# Editing a nanobody against a DUF4160 protein

The target, a DUF4160 domain-containing protein from the Bacteroidota/Chlorobiota group (possibly one domain of it): MPKLLIIGKFVFTIFSADIEEKRRHVHIISKKGRKYIVAKIWLEPNIEVEKTGNFSKEEINTILKLIEENSVIINEQLDLFYKGEKVKSIKLK

The starting nanobody: DVQLVESGGGLVQPGGSLRLSCAASESIYKKLGMAWYRQGPGEQRELVAVILSSGSTLYADSVKGRFTISRDNAKNMVYLLMSNLRPEDTAVYYCNRDKYAPWGQGTQVTVSS

Here is the predicted structure of the unmutated complex.
Amino acid sequence: MPKLLIIGKFVFTIFSADIEEKRRHVHIISKKGRKYIVAKIWLEPNIEVEKTGNFSKEEINTILKLIEENSVIINEQLDLFYKGEKVKSIKLK
Amino acid sequence: DVQLVESGGGLVQPGGSLRLSCAASESIYKKLGMAWYRQGPGEQRELVAVILSSGSTLYADSVKGRFTISRDNAKNMVYLLMSNLRPEDTAVYYCNRDKYAPWGQGTQVTVSS
Repeated sequence: MPKLLIIGKFVFTIFSADIEEKRRHVHIISKKGRKYIVAKIWLEPNIEVEKTGNFSKEEINTILKLIEENSVIINEQLDLFYKGEKVKSIKLK
Repeated sequence: DVQLVESGGGLVQPGGSLRLSCAASESIYKKLGMAWYRQGPGEQRELVAVILSSGSTLYADSVKGRFTISRDNAKNMVYLLMSNLRPEDTAVYYCNRDKYAPWGQGTQVTVSS
């Protein structure tokens, strides 16, 4: 599971099993207590929530804003993934 | 809904400098990650430089040390300062928030003796 981008508590990733899914998307993983919670967000044709997971409404709104603000690097990292190239995680503060 | 206008291109000799400008139509752009791309003759569009939402910058290896991306959030502008230009930097330069968003017309940079 390549990590594309890390911002604070949010890990933006894509599952290797999703290599055949042609519709661009990203999963967001975060730790909540002893568990990890996972959302799924479509990137095409528009940014659209598929699954909120156990993220709060406020957290989902933050995730959507972060995707829009950082779509340059998210899309470059996803292109590497779909090309079968190694994706090196990018960590922001 | 956001319109991007690239400017500042032109004809320059090798070793010269140019500053490209990217004007955005919407003031909320000050929080977006932005990038410069270029497309040379017969080539695919390639990423040149990124300024992330954090303010961090990333550069293609071919331009590292020669190009500087910056932004002026008060003016809603993104810049690409190009120094020590080479003939292989000849391209149409575009700014965008990502490669899947609509493109502007770009600005032509020609480096020729």

The site is mostly helical. The target's hydrophobic Val72 and Ile73 lie between Glu68 and Glu69 at one end and Glu76 and Asp79 at the other. The binder's CDR1 loop meets the first acidic pair, CDR3 meets the second, and CDR2 helps cover the middle.

All structures and binding effects here are computed, so however reasonable they seem, none is a measurement. Numbering is sequential along each chain and follows no antibody scheme. Edited residues belong to the binder, and the residues they touch belong to the target. Each mutant is made from, and compared with, the best design so far, called the working design.

## Mutant 1

Ser54 in CDR2 only grazes the target's Leu92. What does S54R do?

It is predicted to be advantageous and enters the working design. Arg54 lightly touches Leu66, Glu69 and Lys93, while the binder's Leu58 gains contact with Ile90. A long, positive side chain probably suits the acidic surface around Glu69.

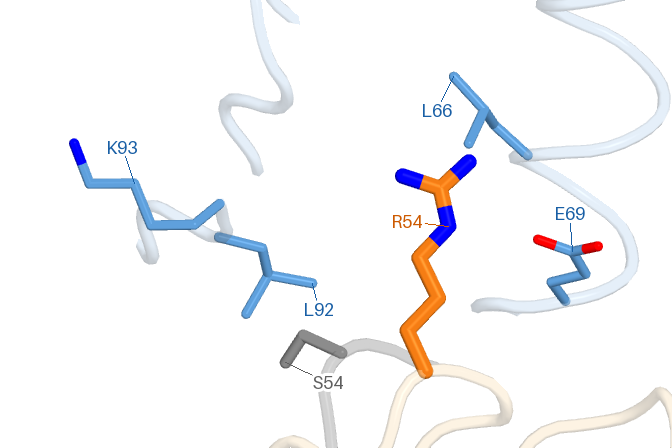
S54R, with the old side chain gray, the new one orange, and target Leu66, Glu69, Leu92 and Lys93 blue. Each close-up shows one of several predicted models, with close polar atoms joined by dashes; a bond that most other predictions lack is treated as absent in the text.

## Mutant 2

In CDR1, Lys31 brushes Glu69, Leu32 rests on Glu68, and Met34 has no steady target contact. How do K31R, L32Y and M34L fare together?

The combination is predicted to be advantageous, and all three edits are kept. Arg31 forms a salt bridge with Glu68, Tyr32 lies against the same glutamate, and the binder's Leu47 reaches Val72. A better grip on Glu68 is a plausible reason, though this mutant cannot apportion credit.

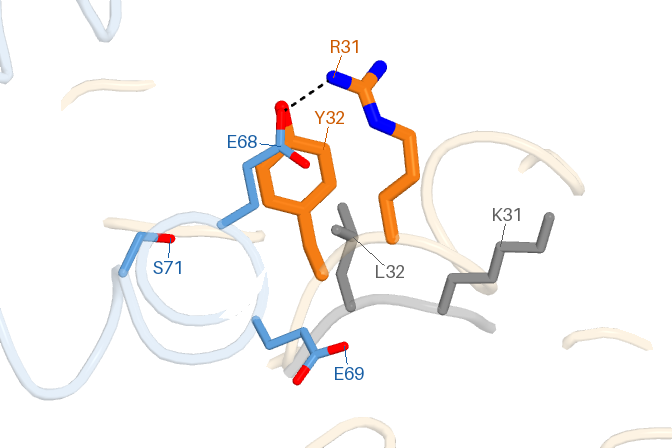
L32Y and K31R beside target Glu68, Glu69 and Ser71.

## Mutant 3

CDR2's Leu52 covers Ile73 and Leu92, and Leu58 also touches Ile73. CDR3's Tyr100 lies against Arg24 and Asn75 and hydrogen-bonds to Asp79. What follows from L52F, L58S and Y100S?

They are predicted to be severely damaging. The binder cannot be placed reliably, so its new contacts are unknown. The small serines may give up useful packing, and phenylalanine may fit poorly.

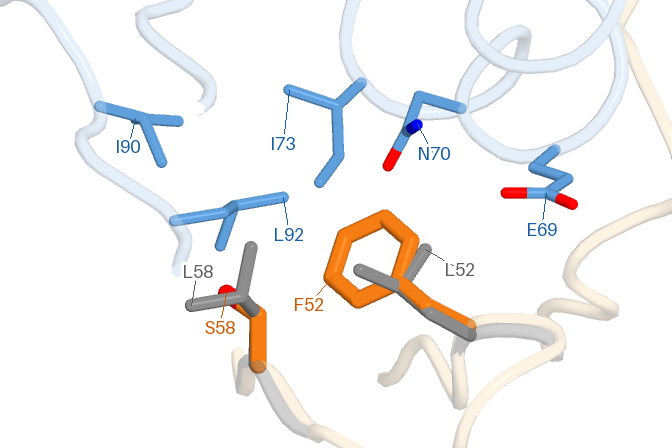
L52F and L58S overlaid on the working design's pose, with target Glu69, Asn70, Ile73, Ile90 and Leu92.

## Mutant 4

Leu52 sits on Ile73 and Leu92, Ser53 skims Glu69, and CDR3's Asp98 hydrogen-bonds to Ser71 while touching Val72. What about L52R, S53H and D98Y?

This set is predicted to be highly damaging, and no dependable binding arrangement emerges. Every edit adds bulk, and arginine brings charge to a hydrophobic patch. Either effect could be responsible.

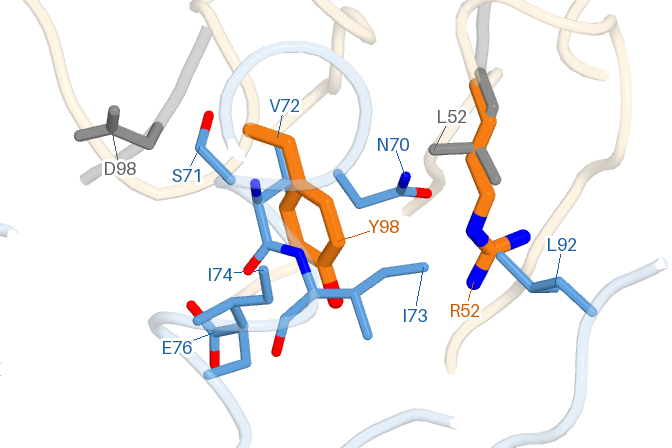
D98Y and L52R on the working design's pose, with target Asn70, Ser71, Val72, Ile73, Ile74, Glu76 and Leu92.

## Mutant 5

Gly33 shares a backbone hydrogen bond with Glu69, Ala35 touches Val72, and Arg54 now forms a salt bridge with Glu69. What is the effect of G33V, A35F and R54V?

The mutant is predicted to be strongly damaging, leaving the binder's position uncertain. Larger residues at 33 and 35 may hold CDR1 away from the helix, and valine at 54 cannot form a salt bridge.

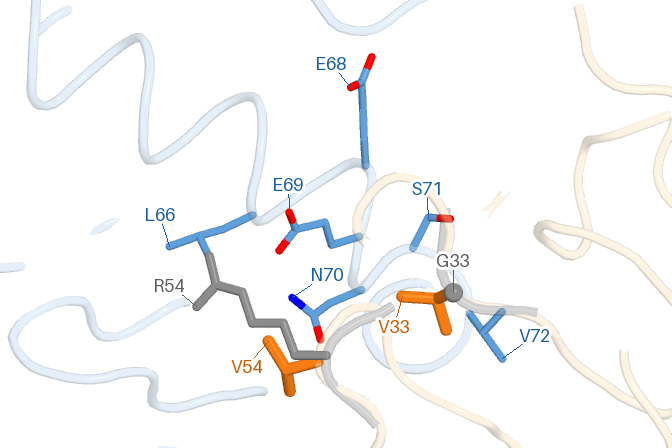
G33V and R54V on the working design's pose, with target Leu66 and Glu68 through Val72.

## Mutant 6

Ser53 in CDR2 makes only glancing contact with Glu69. Does S53T matter?

The edit is predicted to be advantageous and is carried forward. Thr53 touches Glu69 just as lightly, so the contacts do not explain the gain. Its branched side chain might steady the loop while preserving the hydroxyl.

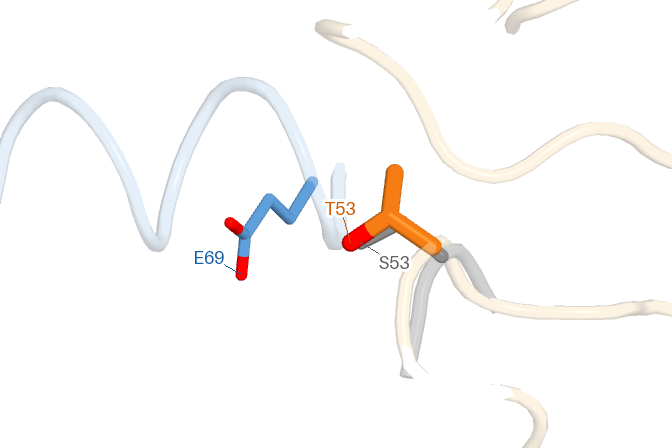
S53T beside target Glu69.

## Mutant 7

The backbones of Gly33 and Arg97 hydrogen-bond to Glu69 and Ser71, respectively. Lys99 lies along Asn75 and forms salt bridges with Glu76 and Asp79. How do G33N, R97Y and K99N fare?

Together they are predicted to be very damaging, with no trustworthy placement on the target. Crowding at 33 is one possible cause. Lysine's lost charge or a reshaped CDR3 could contribute, but the effects cannot be separated.

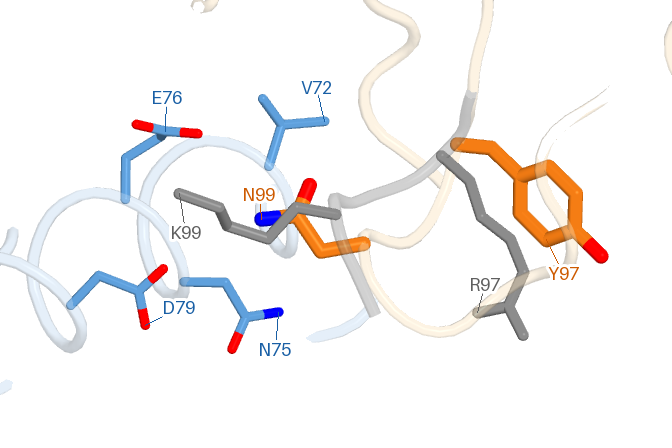
K99N and R97Y on the working design's pose, with target Val72, Asn75, Glu76 and Asp79.

## Mutant 8

Gly33 bonds to Glu69's backbone, Asp98 rests on Ser71, and Tyr100 contacts Arg24, Asn75 and Asp79. What happens with G33Y, D98F and Y100K?

The result is predicted to be severely damaging, and the complex is too uncertain to interpret. Aromatic rings at 33 and 98 may lack room so near the helix, while lysine would bring positive charge toward the target's Arg24.

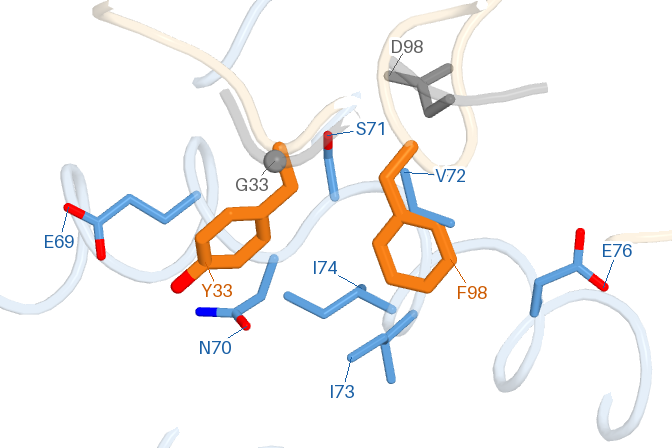
G33Y and D98F on the working design's pose, with target Glu69 through Ile74 and Glu76.

## Mutant 9

Arg31 pairs with Glu68's charge, Tyr32 leans on that residue, and Gly33 bonds to Glu69's backbone. What do R31Y, Y32F and G33S do?

They are predicted to be strongly damaging. Ser33 keeps the backbone bond and adds a side-chain bond to Glu69's backbone, but Tyr31 and Phe32 merely brush Glu68 and Glu69. Elsewhere, the binder's Thr53 settles against Glu69 and Tyr100 loses its packing against Asp79. The loosened hold on Glu68 probably outweighs the additions.

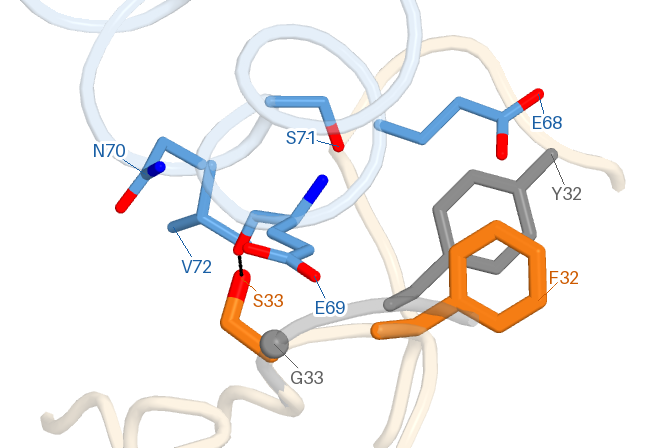
G33S and Y32F with target Glu68 through Val72.

## Mutant 10

Tyr100 lies against Arg24, Asn75 and Asp79, hydrogen-bonding to the aspartate. What does Y100R do alone?

Alone, it is predicted to be highly damaging. Arg100 touches the like-charged Arg24 and has no bond to Asp79. The binder's Asp98 gains a hydrogen bond to Asn75, but packing is lost between Leu47 and Val72, Asp98 and Ser71, and Lys99 and Asn75. In this setting, the repulsion appears to go uncompensated.

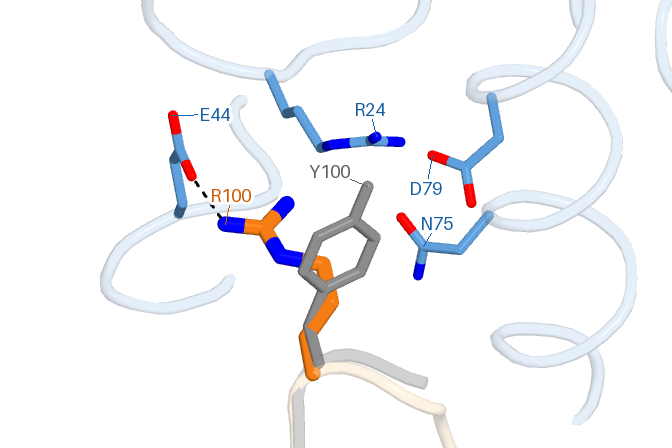
Y100R with target Arg24, Glu44, Asn75 and Asp79.

## Mutant 11

Tyr32 rests on Glu68. What if Y32L restores the starting residue?

The reversal is predicted to be very damaging. Leu32 still touches Glu68, while the target's Val72 loses contact with the binder's Leu47 and gains it with Asp98. This isolates tyrosine as valuable, although the contacts hardly explain the size of the effect. Its broad ring may seat CDR1 better.

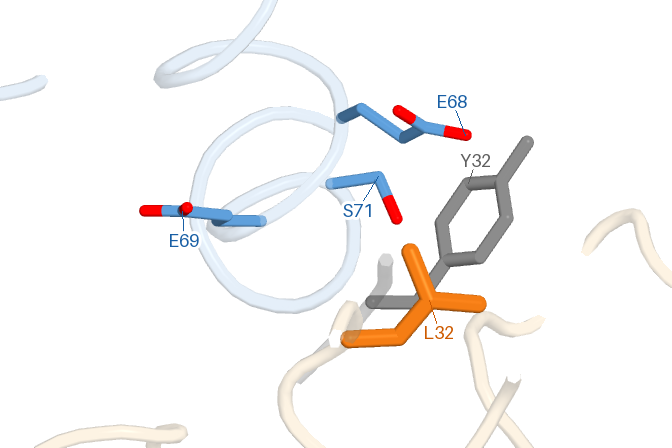
Y32L with target Glu68, Glu69 and Ser71.

## Mutant 12

Tyr29 has no steady target contact, Lys99 forms salt bridges with Glu76 and Asp79, and Tyr100 touches Arg24, Asn75 and Asp79. How do Y29F, K99S and Y100R fare?

This trio is predicted to be advantageous and joins the working design. Ser99 hydrogen-bonds to Asp79. Arg100 still sits against Arg24, but also touches Asn75 and forms a salt bridge with Glu44 in a target loop. Phe29 makes no lasting contact. Elsewhere in the binder, Tyr32 reaches Ser71, Thr53 hydrogen-bonds to Glu69, and Arg97's backbone bond moves from Ser71 to Val72's backbone.

Comparison with mutant 10 shows that Y100R depends on context. A smaller neighbour at 99 may let arginine reach Glu44, though a contribution from Y29F cannot be excluded.

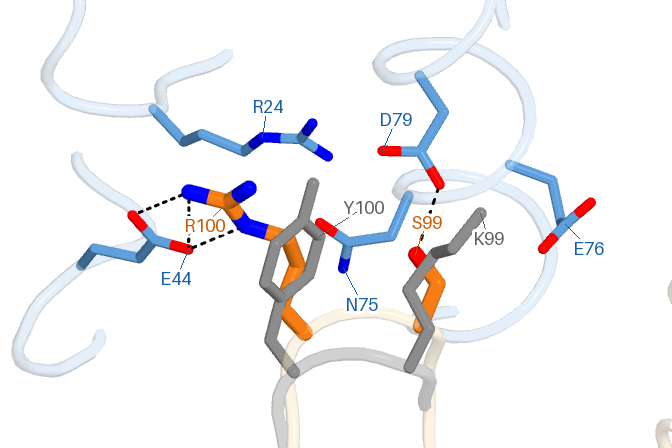
Y100R and K99S with target Arg24, Glu44, Asn75, Glu76 and Asp79.

## Mutant 13

Ser99 hydrogen-bonds to Asp79. What comes of lengthening it with S99Q?

Glutamine is predicted to be strongly damaging. It keeps the Asp79 bond, bonds to Asn75's backbone, and lies against Asn75 and Glu76. The binder's Arg97 regains its backbone bond to Ser71, while Tyr32 loses touch with that serine. Despite the added contacts, the longer side chain may shift the binder unfavorably.

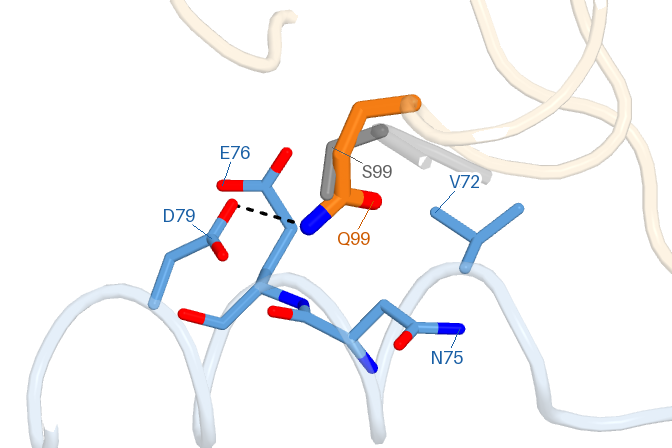
S99Q with target Val72, Asn75, Glu76 and Asp79.

## Mutant 14

With Ser99 still bonded to Asp79 in the working design, what does S99H do?

It is predicted to be highly damaging. His99 bonds to Asp79 and presses against it, but the binder loses Tyr32's contact with Ser71, Arg97's backbone bond to Val72, and Asp98's packing against Asn75. As with glutamine, extra bulk beside Arg100 seems to disturb the wider fit.

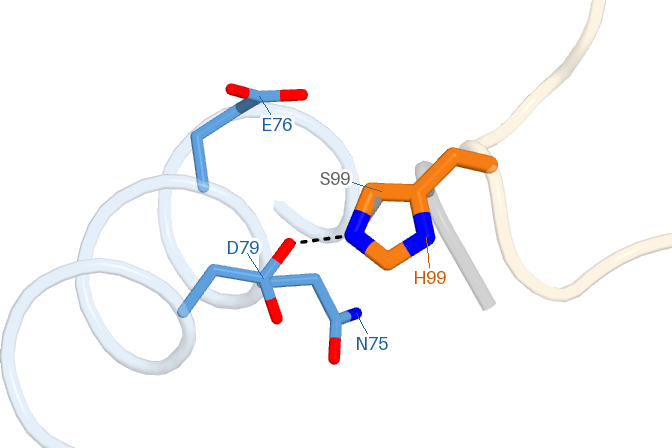
S99H with target Asn75, Glu76 and Asp79.

## Mutant 15

Arg97 meets Val72 through a backbone-to-backbone hydrogen bond. How does R97P fare?

Proline here is predicted to be severely damaging. The backbone bond survives, and the binder gains contacts from Leu52 to Ile73 and from Arg100 to Asn75. However, Tyr32 leaves Ser71, Leu47 leaves Val72, and Thr53 loses its bond to Glu69. Proline's rigid ring may alter CDR3 enough to tilt the whole binder.

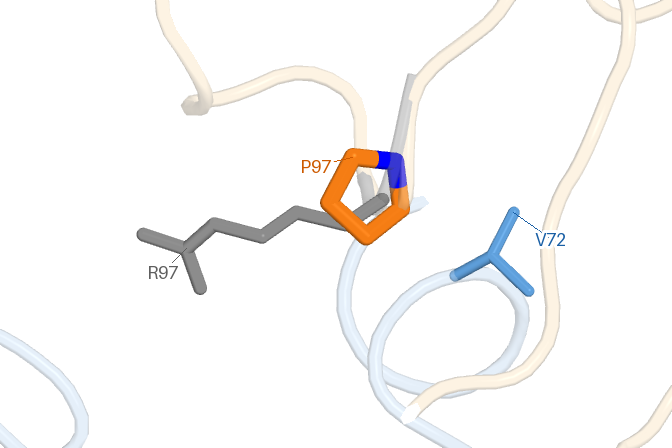
R97P beside target Val72.

## Mutant 16

Tyr32 covers Glu68 and Ser71, while Ala35 and Val50 both touch Val72. What follows from Y32G, A35R and V50Y?

These edits are predicted to be very damaging, and no credible docking arrangement results. Glycine removes a valuable ring, and arginine and tyrosine probably overfill the space that receives the target's Val72.

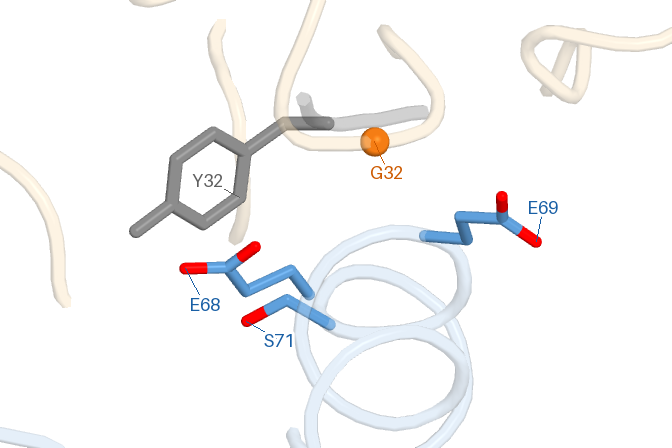
Y32G on the working design's pose, with target Glu68, Glu69 and Ser71.

## Mutant 17

Arg31 and Arg100 form salt bridges with Glu68 and Glu44, respectively, and Arg97 bonds to Val72's backbone. What about R31N, R97G and R100Q?

Replacing these arginines is predicted to be strongly damaging, and where the binder sits becomes unclear. Likely causes are the missing salt bridges at both ends of the site and a CDR3 loosened by glycine.

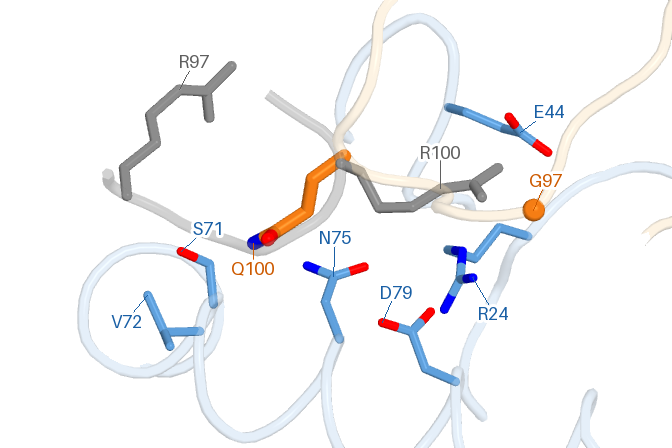
R100Q and R97G with target Arg24, Glu44, Ser71, Val72, Asn75 and Asp79.

## Mutant 18

Arg31 pairs with Glu68, Leu34 grazes Val72, and Val50 sits against that valine. What do R31A, L34V and V50L do?

The set is predicted to be damaging. Ala31 only skims Glu68 and Glu69, Val34 has no steady contact, and Leu50 touches both Val72 and Ile73. The target's Val72 loses its contact with Leu47 and its backbone bond with Arg97. Leucine's extra reach apparently cannot repay these losses and the missing salt bridge.

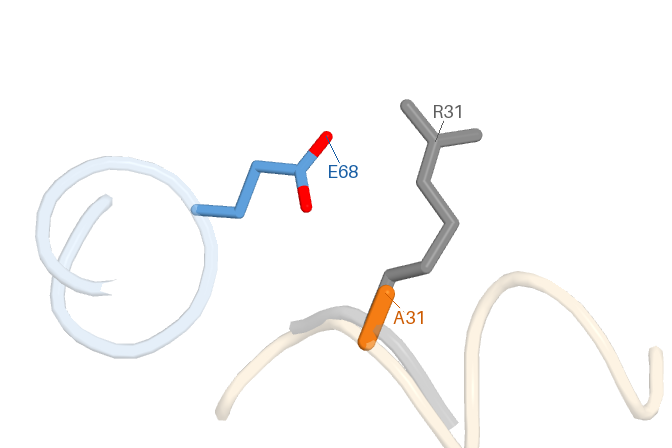
R31A beside target Glu68.

## Mutant 19

Arg100 lies against Arg24 and Asn75 and forms a salt bridge with Glu44. What is the effect of R100P?

The edit is predicted to be severely damaging, with no reliable model of the complex. Proline cannot supply the salt bridge, and it may also bend CDR3 out of shape.

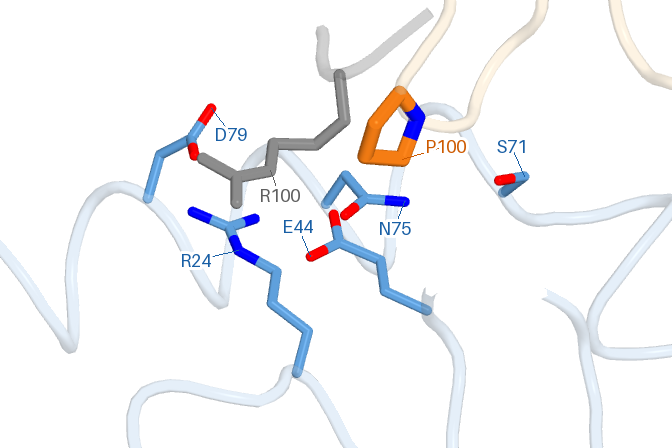
R100P on the working design's pose, with target Arg24, Glu44, Ser71, Asn75 and Asp79.

## What this target wants

The best design overall is mutant 12: DVQLVESGGGLVQPGGSLRLSCAASESIFKRYGLAWYRQGPGEQRELVAVILTRGSTLYADSVKGRFTISRDNAKNMVYLLMSNLRPEDTAVYYCNRDSRAPWGQGTQVTVSS

It carries Y29F, K31R, L32Y, M34L, S53T, S54R, K99S and Y100R. Together these are predicted to be highly advantageous relative to the start, and the interface is modelled with confidence.

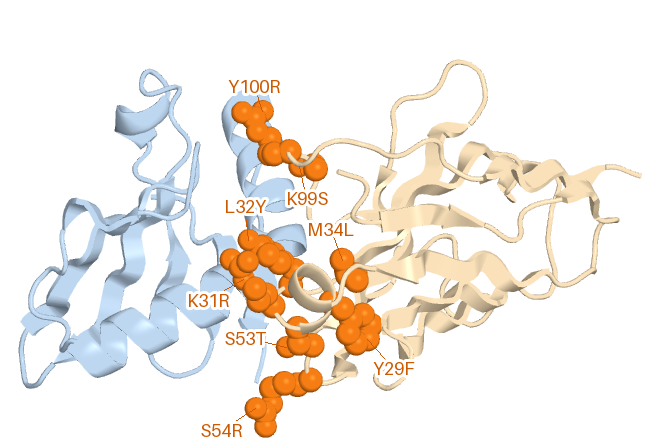
The final complex, with the target pale blue, the binder pale orange, and side chains that differ from the start as orange spheres.

Near the target's Glu68 and Glu69, the predictions favor arginine at binder position 31 for a salt bridge, tyrosine at 32 for packing, threonine at 53 for a hydrogen bond, and arginine at 54. They also favor Gly33 against the helix backbone, although it is only ever replaced alongside other edits.

Around the target's Val72, they favor the binder's modest hydrophobic side chains Ala35, Leu47 and Val50, supported by Arg97's backbone bond and Asp98's hydrogen bond to Ser71. At the far end they favor a pairing: a small, polar Ser99 for the target's Asp79, beside an Arg100 that reaches Glu44.

The predictions argue against proline at 97 or 100, glutamine or histidine at 99, Y100R without its accompanying edits, and probably bulky residues around Val72. An added local contact is not enough when the rest of the modelled interface loosens.